The target was the archaeal transcription factor Pcc1.

Target sequence: MSQNNSFSIKSIIELQFKTSQIRDISYNSFLPEFTKLQTKRSEVYMEKKDDSTIVFKIKSNDITAFRASINEIISFGKVIDNTLRIVDNS

Starting antibody Fv, with heavy (HC) and light (LC) chains each numbered sequentially: VH: QVQLVESGGGLVQPGGSLRLSCAASGFTSVGGYRSWVRQAPGKGLEWVSAINFSGGSIYYADSVKGRFTISRDNSKNTLYLQMNSLRAEDTAVYYCARSIYDEFEPVGLDVWGQGTLVTVSS VL: QSALTQPASVSGSPGQSITISCTGTSSDVERYNYVSWYQQHPGKAPKLMIYGVSTRPSGVSNRFSGSKSGNTASLTISGLQAGDEADYYCSSTEDDTAVTVFGTGTKVEIK

The two are predicted to dock like this:
């Protein structure tokens, strides 16, 4: 029985960083949390792109699963941003 | 350097069991599928099994269903193949491999280990 | 049972071009969107030469090119060199599953 994938939503999120150093720090901060992005209703792939970008590629079964994945990425982004501000203020 | 390194091959009698491991290092990406591919001596390539990052999607070739179990431990970056009820026709070099993606689709196997030999003989 | 059929061998002279065919059935058309090609020297692991029908991974010579027409994918090697002598496999990967079928393999001989 041949089965095409039934994912309803395919999305790409690019996080552009000021420097490659900041991008690398951010990527390494996402790694421990990457498992939380995987669900039965979403598949997530993450990679470094160019000197300053992290790319997330997301396949979601429906809009609810898509929203959950986006919210997790935004939440991790806020944590990383707060951490970078603390380092800069030192 | 991106690397996959297989281990656990050896000589085993028919009906026996063997567990293969594949350690991964050096990747600049995370997620996606890992596969086992085998090659009997003097023969072509045969895909055996694949598993996605979460373990929620697992596939087997018909020739190994019910006898082989693929798994992964993401905290150790290690892929496993548990081989039970081994037969002479399972004799092969076993490779692990990583899927390359074209946007959202796994479209080929871009990183291969050097393989580990499994010999099933009495 | 969807084996991909390749010729057993193809030969050519140094500097010439050769083409290796990879043919599936019409029921394999959906899978054929994700054709890849592998080079394997004796005793070595396969190396990805082409994926997604025609895309070369970084580090693969532009002497290698891929194409597809109907149920047949093709790998063309131009400017044949001694180092191109190897076994070549095509494969088709099922959409979103990583389920893979390999071709029967082609030995390329330089002479």
């Amino acid at each position: 029985m041949s089965q095409n994938n039934s994912f309803s939503i395919k999305s790409i999120i690019e996080l552009q960083f000021k420097t490659s150093q900041i991008r690398d720090i951010s990527y390494n901060s996402f790694l421990p949390e990457f498992t939380k992005l995987q669900t039965k209703r979403s598949e997530v792939y993450m990679e470094k792109k160019d000197d300053s970008t992290i790319v997330f590629k997301i396949k979601s079964n429906d809009i609810t699963a898509f929203r959950a994945s986006i919210n997790e990425i935004i939440s991790f982004g806020k944590v990383i941003d707060n951490t970078l501000r603390i380092v800069d203020n030192s | 350097q991106v690397q996959l390194v297989e281990s656990g091959g050896g000589l085993v009698q028919p009906g026996g069991s063997l567990r293969l491991s594949c350690a991964a290092s050096g990747f600049t990406s995370v997620g996606g599928y890992r596969s086992w591919v085998r090659q009997a001596p003097g023969k072509g390539l045969e895909w055996v099994s694949a598993i996605n990052f979460s373990g929620g999607s697992i596939y087997y070739a018909d020739s190994v269903k019910g006898r082989f179990t693929i798994s992964r431990d993401n905290s150790k970056n290690t892929l496993y193949l548990q081989m039970n009820s081994l037969r002479a026709e399972d004799t092969a070099v076993y490779y692990c491999a990583r899927s390359i993606y074209d946007e959202f689709e796994p479209v080929g196997l871009d990183v291969w280990g050097q393989g580990t030999l499994v010999t099933v003989s009495s | 049972q969807s084996a991909l059929t390749q010729p057993a061998s193809v030969s050519g002279s140094p500097g010439q071009s050769i083409t290796i065919s990879c043919t599936g059935t019409s029921s394999d058309v959906e899978r054929y969107n994700y054709v890849s090609w592998y080079q394997q020297h004796p005793g070595k692991a396969p190396k990805l030469m082409i994926y997604g029908v025609s895309t070369r991974p970084s580090g693969v010579s532009n002497r290698f090119s891929g194409s597809k027409s109907g149920n047949t994918a093709s790998l063309t090697i131009s400017g044949l060199q001694a180092g191109d002598e190897a076994d070549y496999y095509c494969s088709s990967t099922e959409d979103d599953t990583a389920v893979t079928v390999f071709g029967t393999g082609t030995k390329v001989e330089i002479k």

Every structure and binding outcome here was computed, and none was measured.

The first candidate carried HC F104T, in CDR-H3, and predicted affinity went up. HC Phe104 had spread across two target strands, touching Lys10, Ser11, Ile12, Lys57, Ile58 and Lys59. Threonine touched only Lys57 and Lys59, keeping the backbone hydrogen bond to the latter. Meanwhile HC Glu103 gained contacts with target Ile12 and Lys57, and HC Glu105 formed a salt bridge with Lys59. The smaller side chain may have let its neighbours settle closer. This became the template, the best design so far and the basis for further replacements.

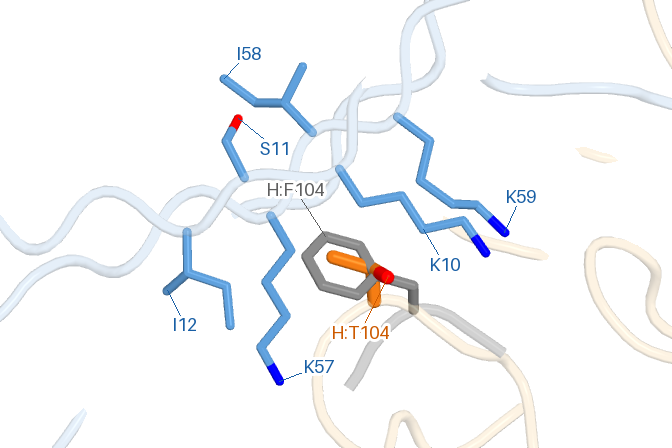
HC F104T beside target Lys10, Ser11, Ile12 and Lys57 to Lys59, with the old side chain gray, the new one orange and target residues blue. These views use one predicted model apiece and draw its polar contacts as dashes; a bond that most other predictions lack is treated as absent in the text.

HC F53Y with Y101L was flagged as a predicted gain in affinity. In CDR-H2, tyrosine lay against target Phe34 and Gln38 just as phenylalanine had. In CDR-H3, leucine kept the old tyrosine's contact with target Tyr45 and also reached Lys57, whose long hydrocarbon stem can suit an aliphatic partner. Their separate contributions were unknown, and both entered the template.

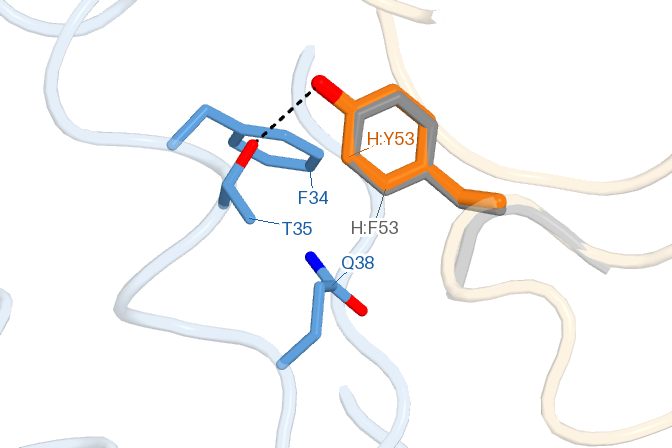
HC F53Y with target Phe34, Thr35 and Gln38.

The verdict on HC E103Y, E105D and V107T, all in CDR-H3, was improved predicted binding. HC Glu103 had rested on target Ile12, whereas tyrosine covered Lys10, Ser11 and Ile12, plausibly because a ring offers a strand more surface. The shorter HC Asp105 kept the salt bridge to target Lys10 but gave up the one to Lys59. Neither residue at HC 107 made steady target contact. All three were carried forward as a group.

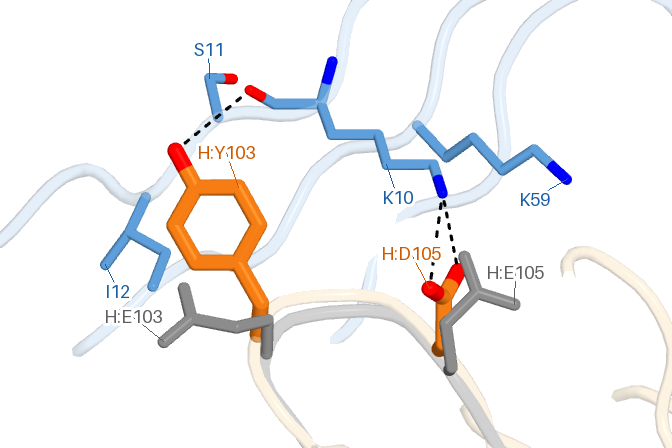
HC E103Y and E105D with target Lys10, Ser11, Ile12 and Lys59.

According to the model, HC S54W with Y103K severely impaired recognition of the target. The candidate could not be placed with confidence, so its contacts were unknown. HC Ser54 in CDR-H2 had only grazed target Gln38, and tryptophan may have been too bulky there. Lysine at HC 103 would also have traded a well-seated ring for a positive charge near target Lys10. The template stood.

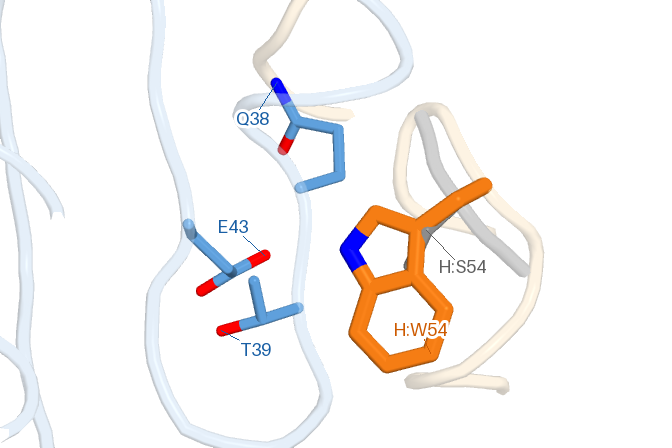
HC S54W, laid onto the earlier design's pose, with target Gln38, Thr39 and Glu43.

HC T28N with R98M greatly weakened predicted binding. In CDR-H1, asparagine preserved threonine's contacts with target Lys48, but both it and HC Ser29 lost their backbone hydrogen bonds to Tyr27. HC Leu101 left target Tyr45, HC Tyr103 shifted from Lys10 to Tyr45, and LC Tyr34 gained a hydrogen bond to Lys10. Neither residue at HC 98 steadily touched the target, though the arginine may have supported CDR-H3 from within. Both replacements were dropped.

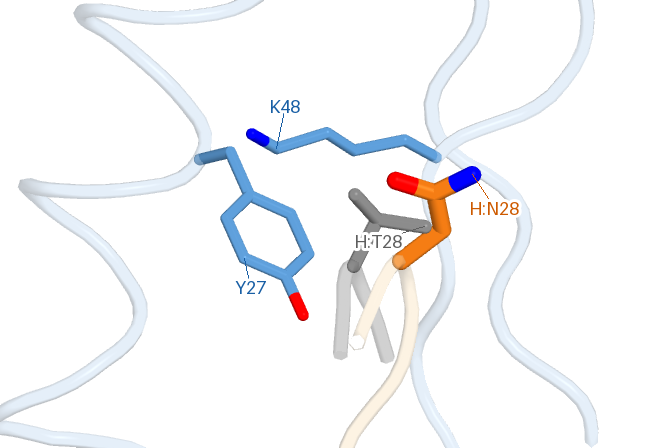
HC T28N with target Tyr27 and Lys48.

With HC Y33V, S57N and R98F, one in each HC CDR, predicted affinity fell steeply. No reliable pose emerged. HC Tyr33 had merely brushed target Glu43, and HC Ser57 and Arg98 had no lasting target contact. Lost contacts therefore explained little, and disturbed loop shapes were one possible cause. The template was kept.

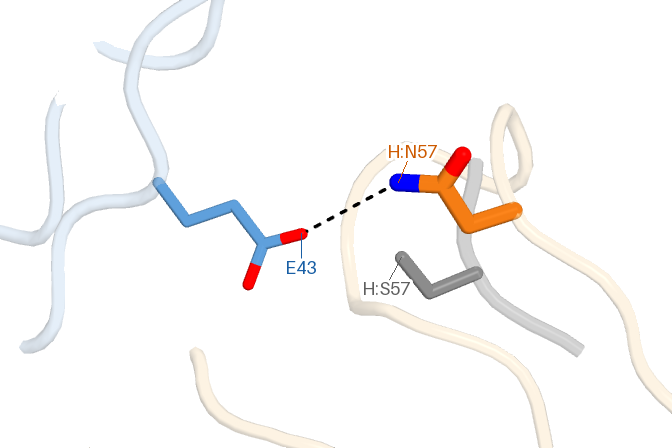
HC S57N with target Glu43.

HC N52I, alone in CDR-H2, was flagged as a large predicted loss of affinity. The model found no convincing placement for it. HC Asn52 had hydrogen-bonded to target Glu43 in the starting design, although it hardly touched it in the template. A branched hydrophobe may have suited neither that charged neighbour nor the loop's shape, and it was not kept.

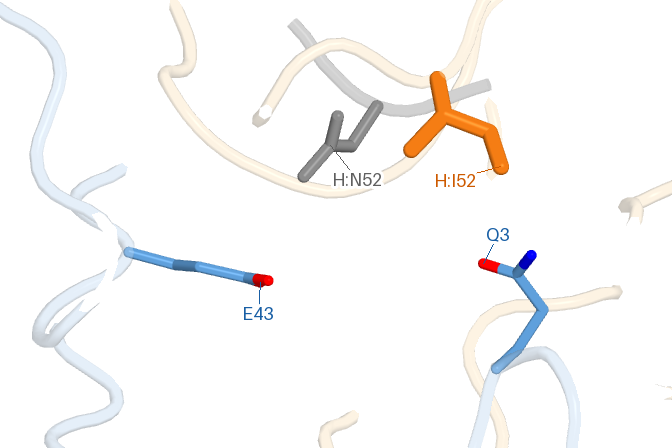
HC N52I with target Gln3 and Glu43.

For HC T28W, the conclusion was much poorer predicted binding. Tryptophan still lay against target Lys48 and kept the hydrogen bond between their backbones, but the bond to Tyr27 disappeared, as it had with asparagine. This lone replacement suggested that compact threonine helped position CDR-H1 against the target helix bearing Tyr27. Threonine stayed.

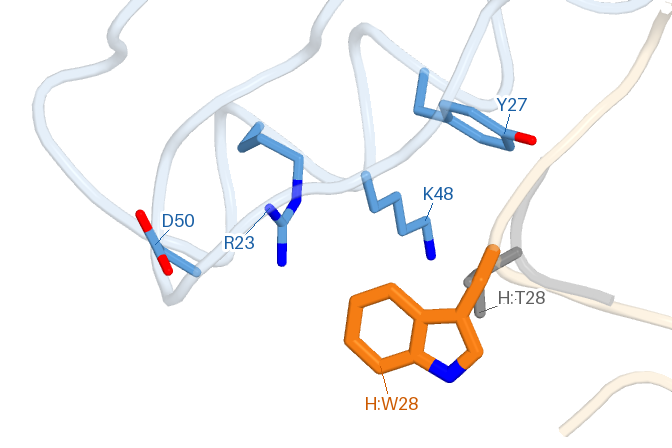
HC T28W with target Arg23, Tyr27, Lys48 and Asp50.

HC N52K was predicted to damage recognition badly. Lysine might in principle have paired with target Glu43, which asparagine only skimmed, yet no trustworthy pose resulted. Since a hydrophobic and a charged replacement had each fared so poorly, the small, polar HC Asn52 probably mattered for local fit or loop shape. It remained in the template.

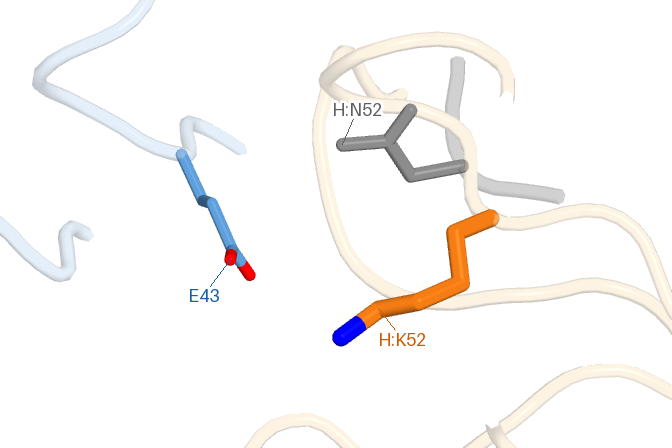
HC N52K with target Glu43.

HC S29N with Y53F left modelled binding far weaker. The binding pose became uncertain. HC Ser29 had nestled against target Tyr45 and Glu47 while making a backbone hydrogen bond to Tyr27, and asparagine may have crowded that spot. HC Phe53 had sat on target Phe34 and Gln38 in earlier designs, making position 29 the likelier cause, though it was not tested alone. Neither replacement was retained.

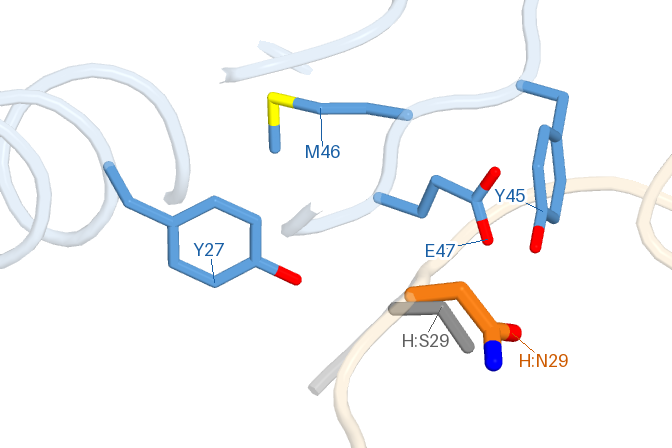
HC S29N with target Tyr27, Tyr45, Met46 and Glu47.

Predicted affinity dropped sharply with HC V30I and D105E. In CDR-H1, isoleucine reproduced valine's packing against target Leu31, Phe34 and Met46, along with the backbone bond to Met46. HC Glu105, however, lost aspartate's salt bridge to target Lys10, and HC Thr104 left Ile58, while HC Asn52 gained contact with Glu43. Glutamate had reached Lys10 in earlier designs, so its fit seemed to depend on the surrounding residues. The template was unchanged.

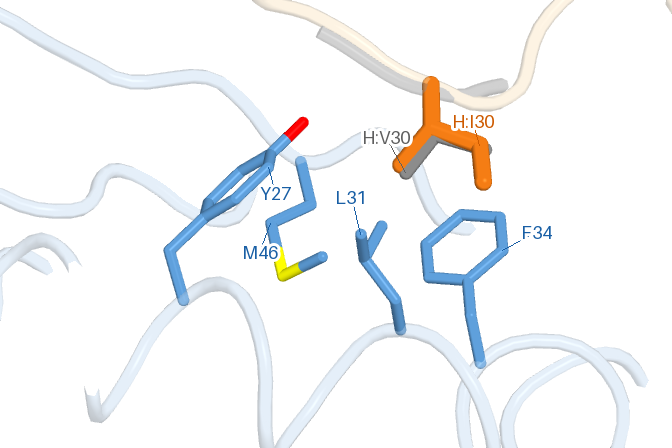
HC V30I with target Tyr27, Leu31, Phe34 and Met46.

HC L101Y, Y103E and T104F, which restored three starting residues, registered as a major predicted loss. HC Phe104 again spanned both target strands, while HC Glu103 exchanged tyrosine's coverage of Lys10 to Ile12 for a backbone hydrogen bond to Lys57. HC Tyr101 stayed on target Tyr45 but lacked leucine's backbone bond to Lys57. HC Ser29 gained a hydrogen bond to Tyr45, and HC Asp105 lost its salt bridge to Lys10. The ring appeared better placed at 103 than at 104, and the candidate was set aside.

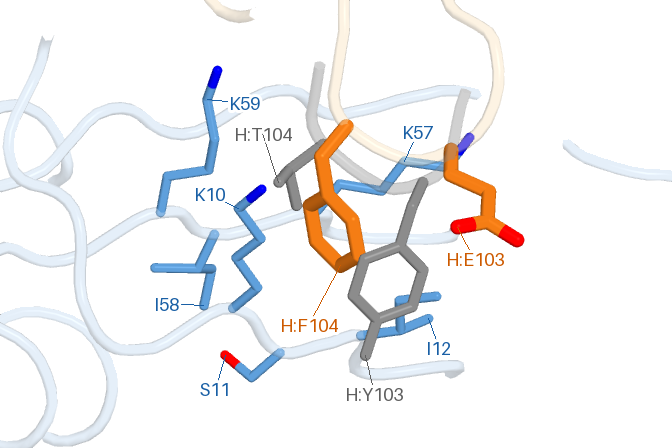
HC T104F and Y103E with target Lys10, Ser11, Ile12 and Lys57 to Lys59.

The net result of HC Y33G and L101I with LC D96N was far poorer predicted binding. HC Ile101 still engaged target Tyr45 and Lys57, and HC Gly33 lost only a glancing touch on Glu43, which HC Asn52 now contacted. In CDR-L3, neutral LC Asn96 could not maintain aspartate's salt bridge to target Lys59. HC Asp105 also lost its bridge to Lys10, and HC Thr104 slipped off Lys57 and Ile58. Losing both charge pairs plausibly contributed, and the template was retained.

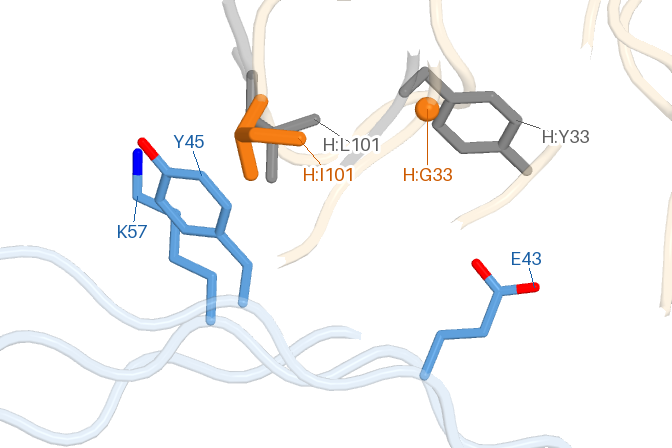
HC L101I and Y33G with target Glu43, Tyr45 and Lys57.

By the model's reckoning, HC L101Y, Y103E and T104V impaired recognition. HC Tyr101 again lacked the backbone bond to target Lys57, which HC Glu103 made instead while covering only Ile12 of tyrosine's former patch. Compared with threonine, HC Val104 touched Lys10 in place of Ile58, and LC Asp96 picked up contact with target Phe7. The decline was milder than for the otherwise identical candidate with HC Phe104, again suggesting that a compact residue suited this position. The template still prevailed.

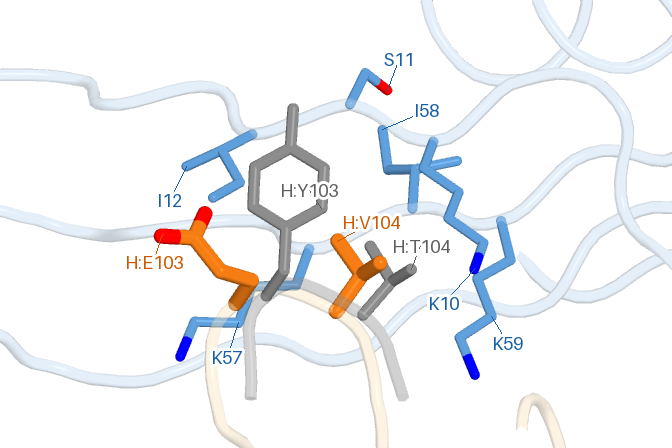
HC T104V and Y103E with target Lys10, Ser11, Ile12 and Lys57 to Lys59.

HC V30L, L101Y and T104G markedly weakened computed binding. HC Leu30 held target Phe34 and Met46 but lost Leu31, and HC Tyr101 preserved leucine's contacts. Lacking a side chain, HC Gly104 only skimmed the strand that threonine had rested on, and it may have loosened the loop. New contacts from HC Ser29 to target Tyr45 and from HC Asp105 to Lys10 evidently did not compensate. These replacements were discarded.

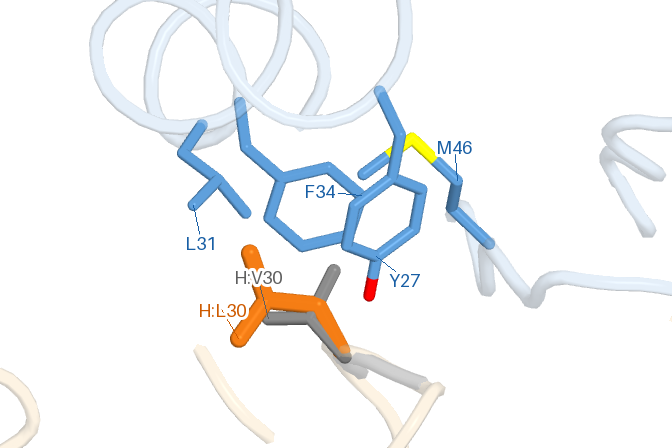
HC V30L with target Tyr27, Leu31, Phe34 and Met46.

The best design was therefore the third candidate, carrying HC F53Y, Y101L, E103Y, F104T, E105D and V107T. It had a confidently modelled interface and was predicted to bind far better than the starting antibody.

Final sequence: VH: QVQLVESGGGLVQPGGSLRLSCAASGFTSVGGYRSWVRQAPGKGLEWVSAINYSGGSIYYADSVKGRFTISRDNSKNTLYLQMNSLRAEDTAVYYCARSILDYTDPTGLDVWGQGTLVTVSS VL: QSALTQPASVSGSPGQSITISCTGTSSDVERYNYVSWYQQHPGKAPKLMIYGVSTRPSGVSNRFSGSKSGNTASLTISGLQAGDEADYYCSSTEDDTAVTVFGTGTKVEIK

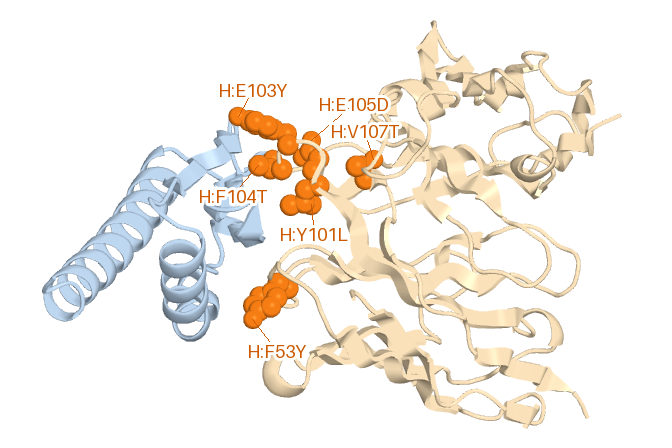
The whole final complex, with the target pale blue, the binder pale orange and side chains differing from the start as orange spheres.

Against Pcc1, the predictions favored compact CDR-H1 residues: HC Thr28 and Ser29 for backbone hydrogen bonds to target Tyr27, with Thr28 also pairing with Lys48, and hydrophobic HC Val30 against Leu31, Phe34 and Met46. In CDR-H2, they favored an aromatic ring at HC 53 on target Phe34 and Gln38, and a small, polar asparagine at HC 52. Along the target strands, the preferred combination was aliphatic HC Leu101 at Tyr45 and Lys57, aromatic HC Tyr103 over Lys10 to Ile12, and small HC Thr104 on Lys57 to Lys59. Acidic HC Asp105 and LC Asp96 complemented target Lys10 and Lys59, respectively.

The predictions argued against tryptophan at HC 28, isoleucine or lysine at HC 52, and phenylalanine at HC 104. With less certainty, because these replacements came in groups, they also disfavored enlarging HC 29, 30 or 54, stripping HC 104 to glycine, neutralizing LC Asp96, and replacing HC Tyr33 or Arg98, even though those two had little direct contact with the target.